A tyrosine on a helix of bacterial phosphoglycolate phosphatase offers a binder both an aromatic face and a hydroxyl group, amid a mix of nonpolar and charged neighbours. This enzyme is the target for a series of variants of a 66-residue helical minibinder. All structures and binding outcomes here are computed, not measured.

Target sequence: MVKVIFFDFDGVILDSMPIRDYGFKKIFKEFPQKEVEDFLVYHNNNGGLSRFHKIEYFYTNILKKTISEKEIEIYANEFSEIMKNELINKKYLISDTLNFIRKNNDNFIYHIVSGSEQKELRFLCKKLDIDKYFKSIEGSPTVKNDLVKNILDKEKYKKEESILIGDSINDYEAALINGISFFGFNNASLKDKGQYLDRFINLEGILNGKL

Starting binder: SSDEAMERFFERQKELYPELRRIARAHGVSDSEFRALWFEVPPRHNEWPEFEREVREALAEAIARQ

In silico complex, binder last:
């Protein structure tokens, strides 16, 4: 019987990717268009990776330049300020997900594990009035594999009673390495990576013994 | 300017994306299929009418396949 649900944030709880695309375009507006476009392809194919990793990738792999940890933090902070201003709009909440969370709040323990920067993530959840549903809200720079592991270890959850719901290959990998069940959501390329959830309204039937 | 075009593009997409997602849902196009078609259309910061036309056409094609 499933008792614990780990939720990814972007693409599962908040439909945020067009806004995050804009954020990267804005912080990198001084760079040549071709390099920024190449970065955006990388960013969109790597939804579970942190902005810190992506900023470093832009410099080292696309621009072929070095970047210091302090410079990475400056870009990451600029990105976070844009996200905090743009993503507090409740119209981006994914209603199917939120309806499930509110209806089942007494039936499951919820955690958020995200590639999003942790302080920004917690700020967004508070402003969107959803932080109250989650026992913890965990983000980058800690990698998602370790976020899941640390929660399982700290709370002593049984792996067979835990699931991860995510929209990226990085979510699948985090579930796999931690030995918990994975449900893909909102990304058809994940349909062959374990179980897949077309709509959250169906999740109760799936968890209550149909699987 | 290029900066102004980027800002106008962003402001317009904030209204168009949720509008088209609602239309997609009403016609049986999944959220994941809608996201895929949205991101496959190239952003054209200074060519908004072309971007809007292309994403609406992609959605119309997806609806027709339902």
């Amino acid at each position: 019987m499933v008792k614990v649900i780990f939720f990814d944030f972007d693409g599962v709880i908040l439909d945020s990717m067009p806004i995050r695309d804009y954020g990267f375009k804005k912080i990198f507006k001084e760079f040549p268009q071709k390099e920024v476009e190449d970065f955006l392809v990388y960013h969109n194919n790597n939804g579970g990776l942190s902005r810190f990793h992506k900023i470093e990738y832009f410099y080292t792999n696309i621009l072929k330049k070095t970047i210091s940890e302090k410079e990475i933090e400056i870009y990451a902070n600029e990105f976070s300020e844009i996200m905090k201003n743009e993503l507090i709009n409740k119209k981006y909440l994914i209603s199917d997900t939120l309806n499930f969370i509110r209806k089942n709040n007494d039936n499951f323990i919820y955690h958020i594990v995200s590639g999003s920067e942790q302080k920004e993530l917690r700020f967004l959840c508070k402003k969107l009035d959803i932080d109250k549903y989650f026992k913890s809200i965990e983000g980058s720079p800690t990698v998602k594999n370790d976020l899941v592991k640390n929660i399982l270890d700290k709370e002593k959850y049984k792996k067979e009673e835990s699931i991860l719901i995510g929209d990226s290959i990085n979510d699948y990998e985090a579930a796999l390495i931690n030995g918990i069940s994975f449900f893909g959501f909102n990304n058809a390329s994940l349909k062959d990576k374990g179980q897949y959830l077309d709509r959250f309204i169906n999740l109760e039937g799936i968890l209550n013994g149909k699987l | 300017s290029s900066d102004e075009a980027m800002e106008r593009f962003f402001e317009r997409q904030k209204e168009l994306y949720p509008e088209l997602r609602r239309i997609a849902r009403a016609h049986g196009v999944s959220d994941s299929e809608f996201r895929a078609l949205w991101f496959e259309v190239p952003p054209r910061h200074n060519e908004w009418p072309e971007f809007e036309r292309e994403v609406r056409e992609a959605l119309a094609e997806a609806i027709a396949r339902q």

Each trial makes substitutions in the template, the best binder so far, and is judged against it.

## Trial 1: Met6 and Trp38

The binder takes phenylalanine in place of both Met6, which rests on target Lys25, and Trp38, which grazes target Pro18. According to the prediction, this variant binds worse than the template. It has no reliable bound structure, so neither substitution can be singled out.

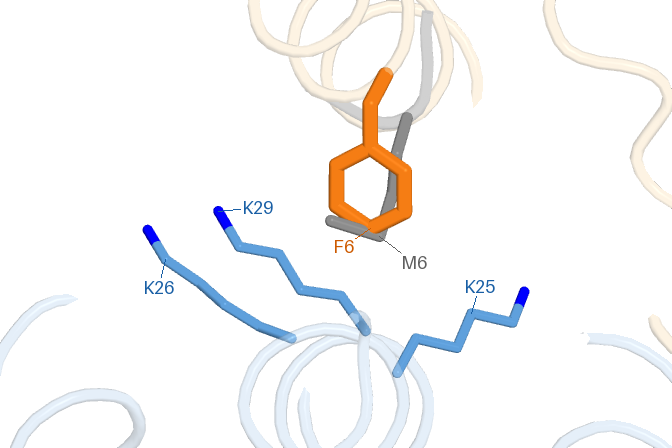
Phenylalanine (orange) in place of Met6 (gray), with target Lys25, Lys26 and Lys29 (blue). These views use one predicted model apiece and draw its polar contacts as dashes; some don't hold up in repeat predictions, and the text doesn't count them.

## Trial 2: Lys14, Phe39 and Glu47

Valine goes in place of Lys14, arginine in place of Phe39 and serine in place of Glu47. Lys14 pairs with target Glu86, Phe39 lies against target Met17, Pro18, Asp21 and Asn44, and Glu47 has no lasting partner. Think of this set as a predicted downgrade to binding. The variant's placement is uncertain, though valine cannot keep the lysine's salt bridge.

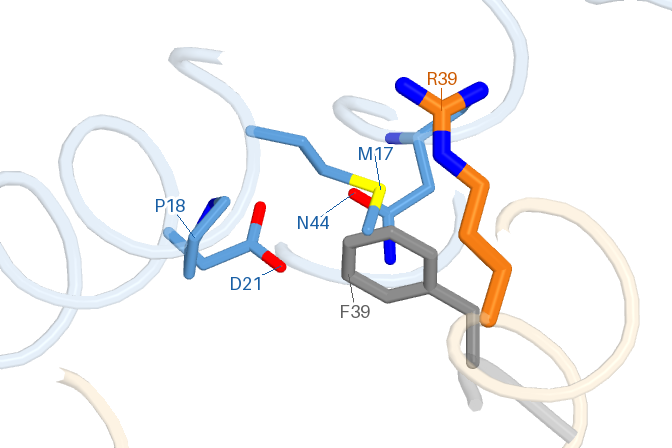
Arginine in place of Phe39, with target Met17, Pro18, Asp21 and Asn44.

## Trial 3: Met6, Tyr17 and Pro18

The first helix receives leucine in place of both Met6 and Tyr17, and glutamate in place of Pro18. The old residues touch, respectively, target Lys25, target Asp15 and Pro18, and target Lys91. Put simply, this binder is expected to stick less tightly. No dependable complex emerges, but losing the tyrosine's hydrogen bond to Asp15 may contribute.

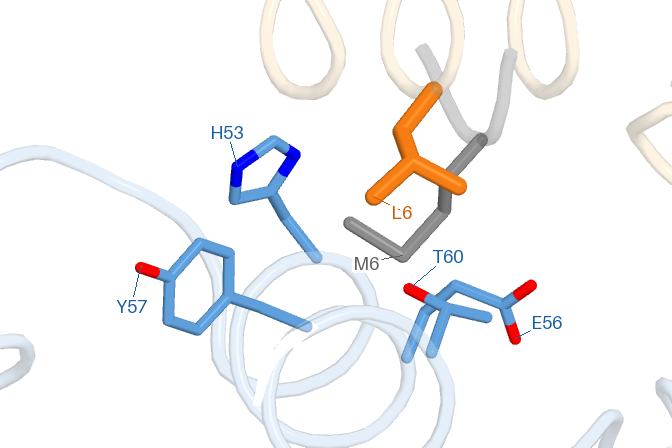
Leucine in place of Met6, with the old binder overlaid on the new pose and target His53, Glu56, Tyr57 and Thr60 drawn.

## Trial 4: Glu7, Asp31 and Arg35

Lysine stands in place of both Glu7 and Arg35, and leucine in place of Asp31. Glu7 hydrogen-bonds to target Tyr22 and pairs with target Lys26, Arg35 pairs with target Asp167, and Asp31 brushes target Asn186. It would seem that these substitutions leave modelled affinity lower. The new contacts are unresolved, although Lys7 could repel target Lys26.

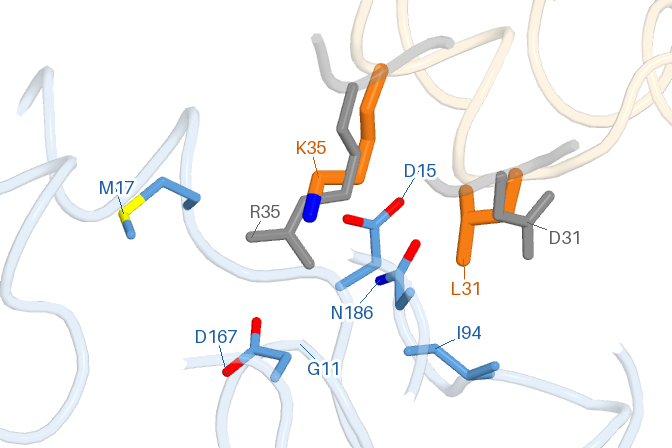
Lysine in place of Arg35 and leucine in place of Asp31, with target Met17, Asp167 and Asn186.

## Trial 5: Glu7, Phe10 and Gln13

This variant has leucine in place of Glu7, alanine in place of Phe10 and phenylalanine in place of Gln13. On the target, the glutamate engages Tyr22 and Lys26, the original phenylalanine covers Ile19, Tyr22 and Glu86, and the glutamine hydrogen-bonds to the Pro18 backbone. In the calculation, the set appears to compromise binding. No trustworthy arrangement is found; the missing ring at position 10 and the lost polar bonds are all possible causes.

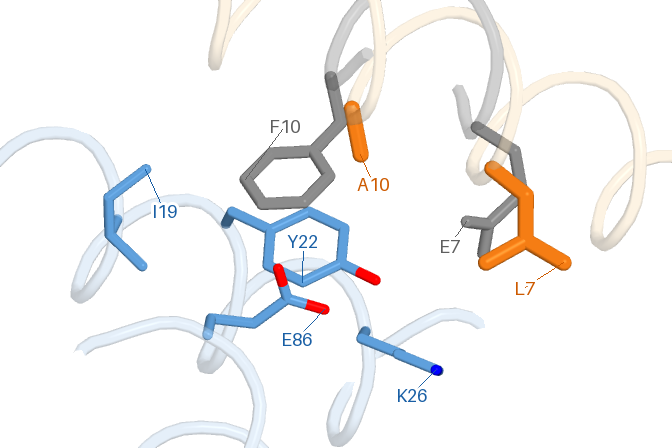
Alanine in place of Phe10 and leucine in place of Glu7, with target Ile19, Tyr22, Lys26 and Glu86.

## Trial 6: Ser32

Histidine goes in place of Ser32, a second-helix residue beside target Asn186 and Asn187. The variant is predicted to bind about as well as the template, which remains the starting design. His32 keeps a backbone hydrogen bond to Asn186, a bond that needs no particular side chain. Binder Asp31 gains a hydrogen bond to Asn186 while binder Tyr17 loses one to target Asp15, perhaps an even trade.

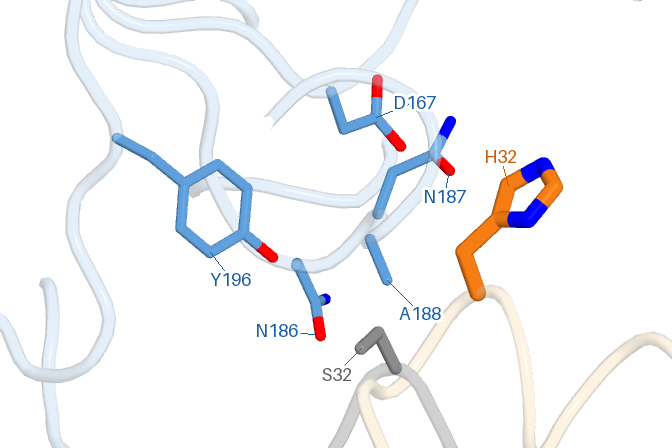
Histidine in place of Ser32, with target Asn186, Asn187 and Ala188.

## Trial 7: Gln13 and Phe39

Methionine in place of Gln13 accompanies arginine in place of Phe39. Both old residues touch target Pro18, and the phenylalanine also meets target Met17, Asp21 and Asn44. Think of the pair as a large upgrade to predicted binding; it becomes the template.

Met13 lies against target Pro18, and binder Met6 shifts onto target Tyr22. Arg39 still touches Met17 while adding a salt bridge to Asp21 and a hydrogen bond to Asn44. Each side chain plausibly suits its surroundings better, one nonpolar and one polar, but their shares cannot be separated. Arg39 also appears in trial 2, so its companions seem to matter.

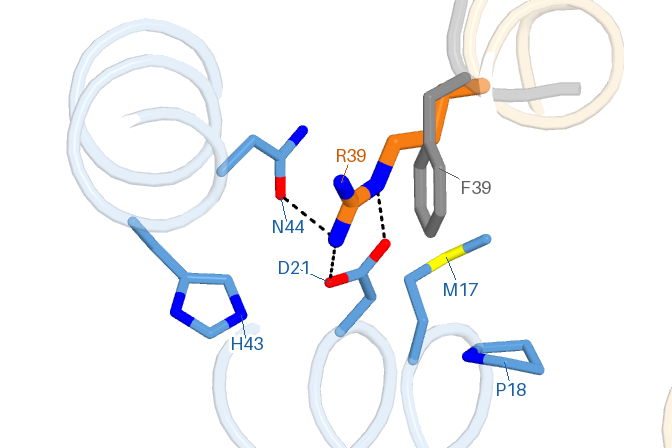
Arginine in place of Phe39, with target Met17, Asp21 and Asn44.

## Trial 8: Phe10

Aspartate goes in place of Phe10, whose ring sits on target Ile19, Tyr22 and Glu86. Put simply, the binder is predicted to stick far less tightly. No reliable structure results, but the likely cost is twofold: a nonpolar patch loses its cover, and a negative charge arrives near Glu86.

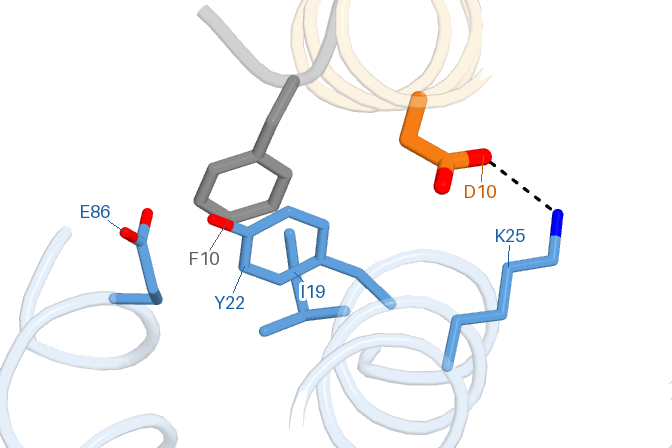
Aspartate in place of Phe10, with target Ile19, Tyr22 and Glu86.

## Trial 9: Lys14, Tyr17 and Pro18

The binder takes aspartate in place of Lys14, asparagine in place of Tyr17 and tryptophan in place of Pro18. On the target, the lysine pairs with Glu86, the tyrosine meets Asp15, Met17 and Pro18, and the proline touches Lys91 and Tyr92. Computed affinity would seem to end up far lower. The bound geometry is uncertain, though reversing the charge beside Glu86 and removing the tyrosine ring are plausible liabilities.

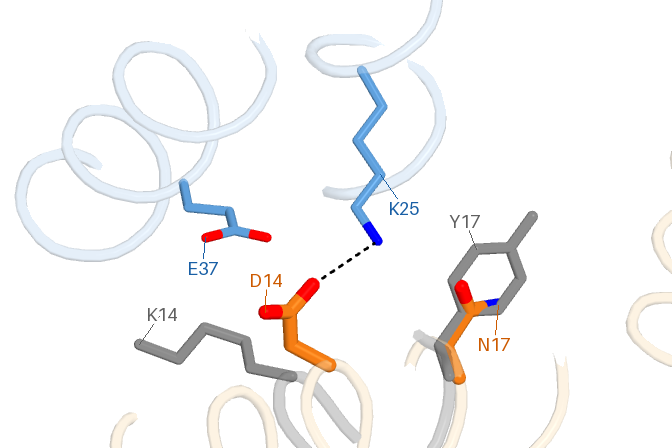
Aspartate in place of Lys14 and asparagine in place of Tyr17, with the old binder overlaid on the new pose and target Lys25 and Glu37 drawn.

## Trial 10: Ser2, Arg21 and Ser32

Aspartate stands in place of Ser2, lysine in place of Arg21 and alanine in place of Ser32. Ser2 has no stable contact, Arg21 reaches target Asp15 and the Lys91 backbone, and Ser32 meets target Asn186, Asn187 and Ala188. In the model, the set appears to boost binding, and all three are carried forward.

Lys21 keeps the Asp15 salt bridge, Ala32 keeps the backbone bond to Asn186, and Asp2 finds no regular partner. Several interactions disappear, so the contacts do not explain the gain.

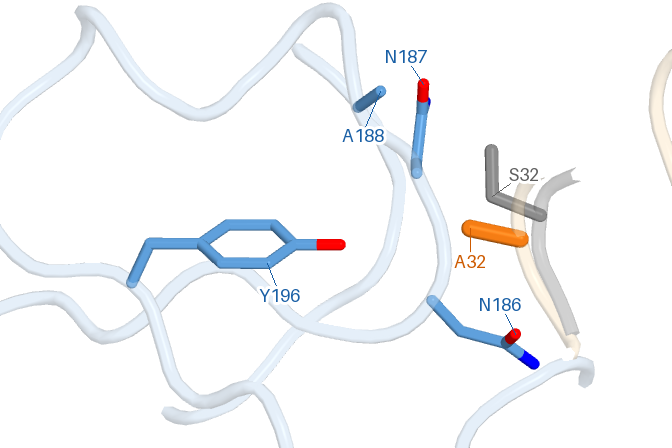
Alanine in place of Ser32, with target Asn186, Asn187, Ala188 and Tyr196.

## Trial 11: Pro42

Phenylalanine goes in place of Pro42, which lies late in the second helix and makes no consistent contact. According to the prediction, this variant binds far better, and it becomes the template.

Phe42 settles against target Asp21, Tyr22, Lys25 and Leu40, and its backbone hydrogen-bonds to Lys25. Binder Met13, Trp38 and Pro43 gain contacts with target Tyr22, Pro18 and Glu37, respectively. The ring probably fills unused space, burying enough surface to outweigh a lost hydrogen bond between binder Glu7 and Tyr22.

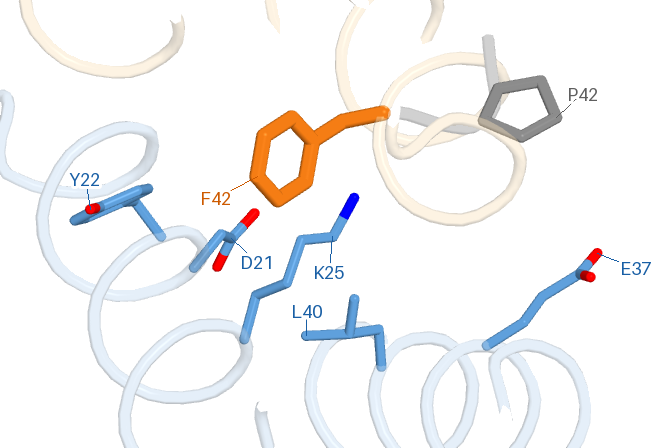
Phenylalanine in place of Pro42, with target Asp21, Tyr22, Lys25 and Leu40.

## Trial 12: Pro43, His45 and Asn46

This variant has arginine in place of Pro43, threonine in place of His45 and aspartate in place of Asn46. Pro43 touches target Glu37 and Leu40, the His45 backbone bonds to target Lys25, and Asn46 rests on target Gln33. Think of the set as neutral for predicted binding; the template stays. Arg43 meets target Leu40 and Val41, Thr45 retains the backbone bond, and Asp46 pairs with Lys25. Binder Trp38 loses target Pro18, possibly offsetting any benefit.

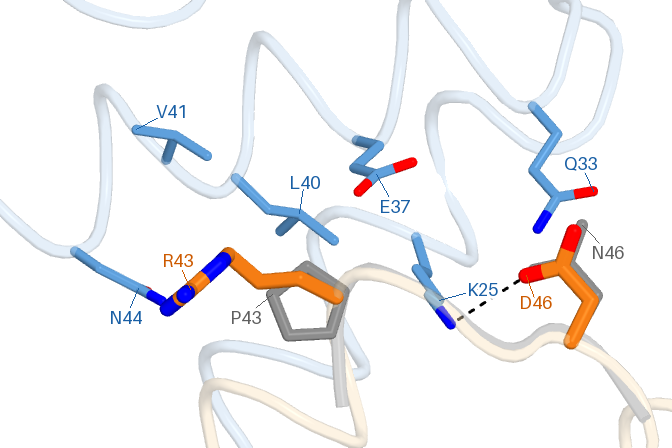
Arginine in place of Pro43 and aspartate in place of Asn46, with target Lys25, Gln33, Leu40 and Val41.

## Trial 13: Asn46

Aspartate in place of Asn46, the loop residue against target Gln33, is now tested alone. Put simply, the binder is expected to stick much as before, and the substitution is not kept. Asp46 holds on to Gln33 and again forms a salt bridge with target Lys25. Such a pair may barely repay the cost of drawing both charges away from water.

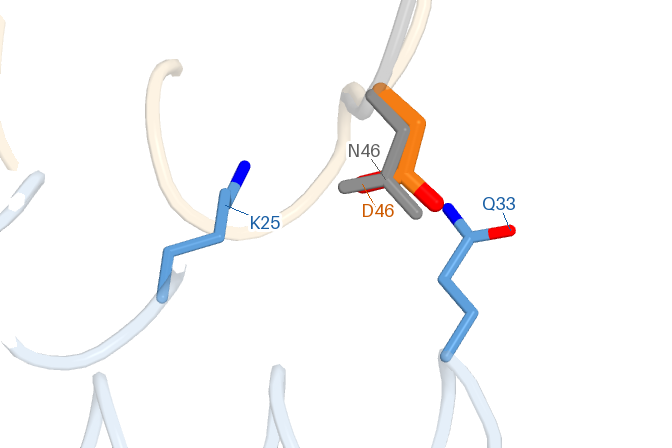
Aspartate in place of Asn46, with target Lys25 and Gln33.

## Trial 14: Arg35 and Arg39

Lysine goes in place of Arg35 and glutamine in place of Arg39; the arginines pair with target Asp167 and Asp21, respectively. It would seem that predicted affinity stays about where it was, as does the template. Lys35 reproduces the arginine's contacts. Gln39 gives up the salt bridge but still touches target Met17 and hydrogen-bonds to target Asn44, suggesting that charge is dispensable at position 39.

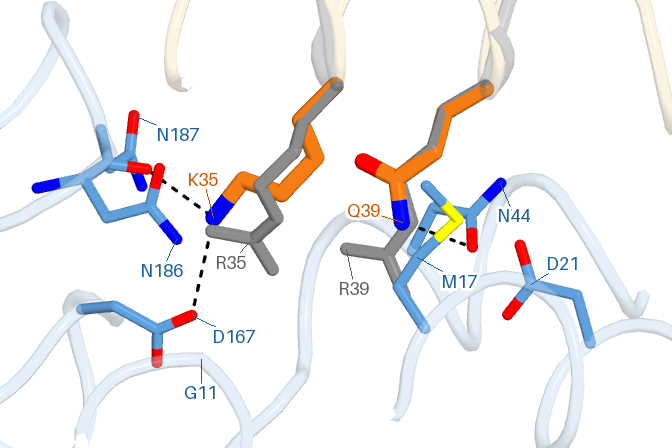
Lysine in place of Arg35 and glutamine in place of Arg39, with target Met17, Asp21, Asn44 and Asp167.

## Trial 15: Met6 and Trp38

The binder takes tyrosine in place of Met6, which now touches target Tyr22, Lys26 and Lys29, and leucine in place of Trp38, which spans target Met17 and Pro18. By the calculation, the pair appears to compromise binding severely. Tyr6 lies on target Lys25 and Lys29, Leu38 reaches only Met17, and binder Met13 loses Tyr22. Poorer coverage of target Pro18 and Tyr22 is a likely cause, though either substitution could be responsible.

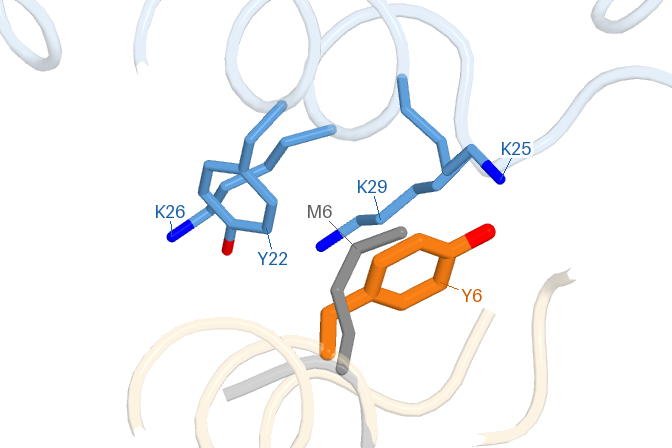
Tyrosine in place of Met6, with target Tyr22, Lys25, Lys26 and Lys29.

## Trial 16: Trp38, Arg39 and His45

Tyrosine stands in place of Trp38, glutamine in place of Arg39 and aspartate in place of His45. On the target, the tryptophan covers Met17 and Pro18, the arginine engages Met17, Asp21 and Asn44, and the histidine's backbone bonds to Lys25. The variant is predicted to bind worse than the template.

Tyr38 keeps only Pro18, Gln39 keeps only Asn44, and Asp45 trades Lys25 for target Gln33. Binder Met13 and Tyr17 also lose target Tyr22 and Asp15, respectively. Since Gln39 is tolerated in trial 14, suspicion falls on the other two substitutions or on the combination.

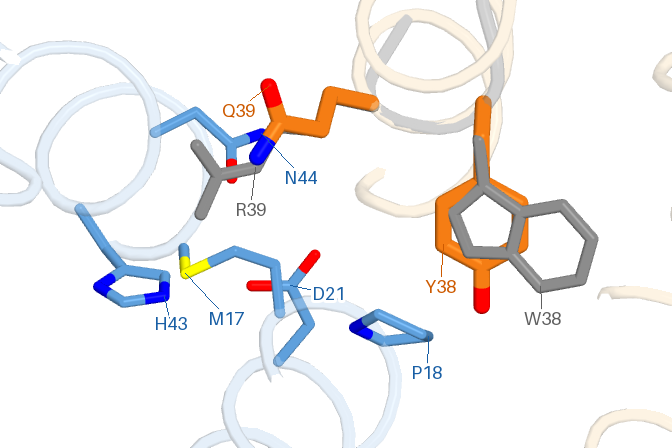
Glutamine in place of Arg39 and tyrosine in place of Trp38, with target Met17, Pro18, Asp21 and Asn44.

## What the target wants

The best design comes from trial 11 and is predicted to bind far better than the start, with a confidently modelled interface. It carries the new residues Asp2, Met13, Lys21, Ala32, Arg39 and Phe42.

Final binder: SDDEAMERFFERMKELYPELKRIARAHGVSDAEFRALWREVFPRHNEWPEFEREVREALAEAIARQ

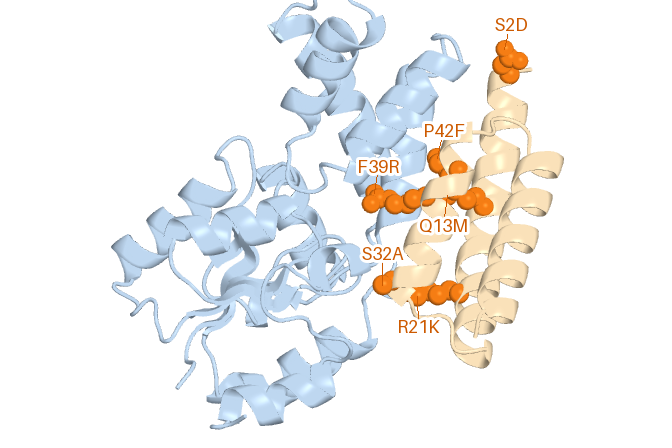
The final complex, with the target pale blue, the binder pale orange and the side chains that differ from the start as orange spheres.

The predictions favor nonpolar cover over target Met17, Pro18, Ile19 and Tyr22, extending to Leu40. Single substitutions make the clearest case for phenylalanine at binder positions 10 and 42. Grouped substitutions support methionine at 6 and 13, tyrosine at 17 and tryptophan at 38.

Around this core, the favored designs set positive side chains at 14, 21 and 35 opposite target Glu86, Asp15 and Asp167, and a long hydrogen-bonding residue at 39 beside target Asn44. Binder positions 32, 43 and 46 appear more forgiving, and an extra salt bridge from the loop brings no clear gain. The predictions argue against an acid at position 10 and, less directly, against reversing paired charges or shrinking the aromatic side chains at 17 and 38.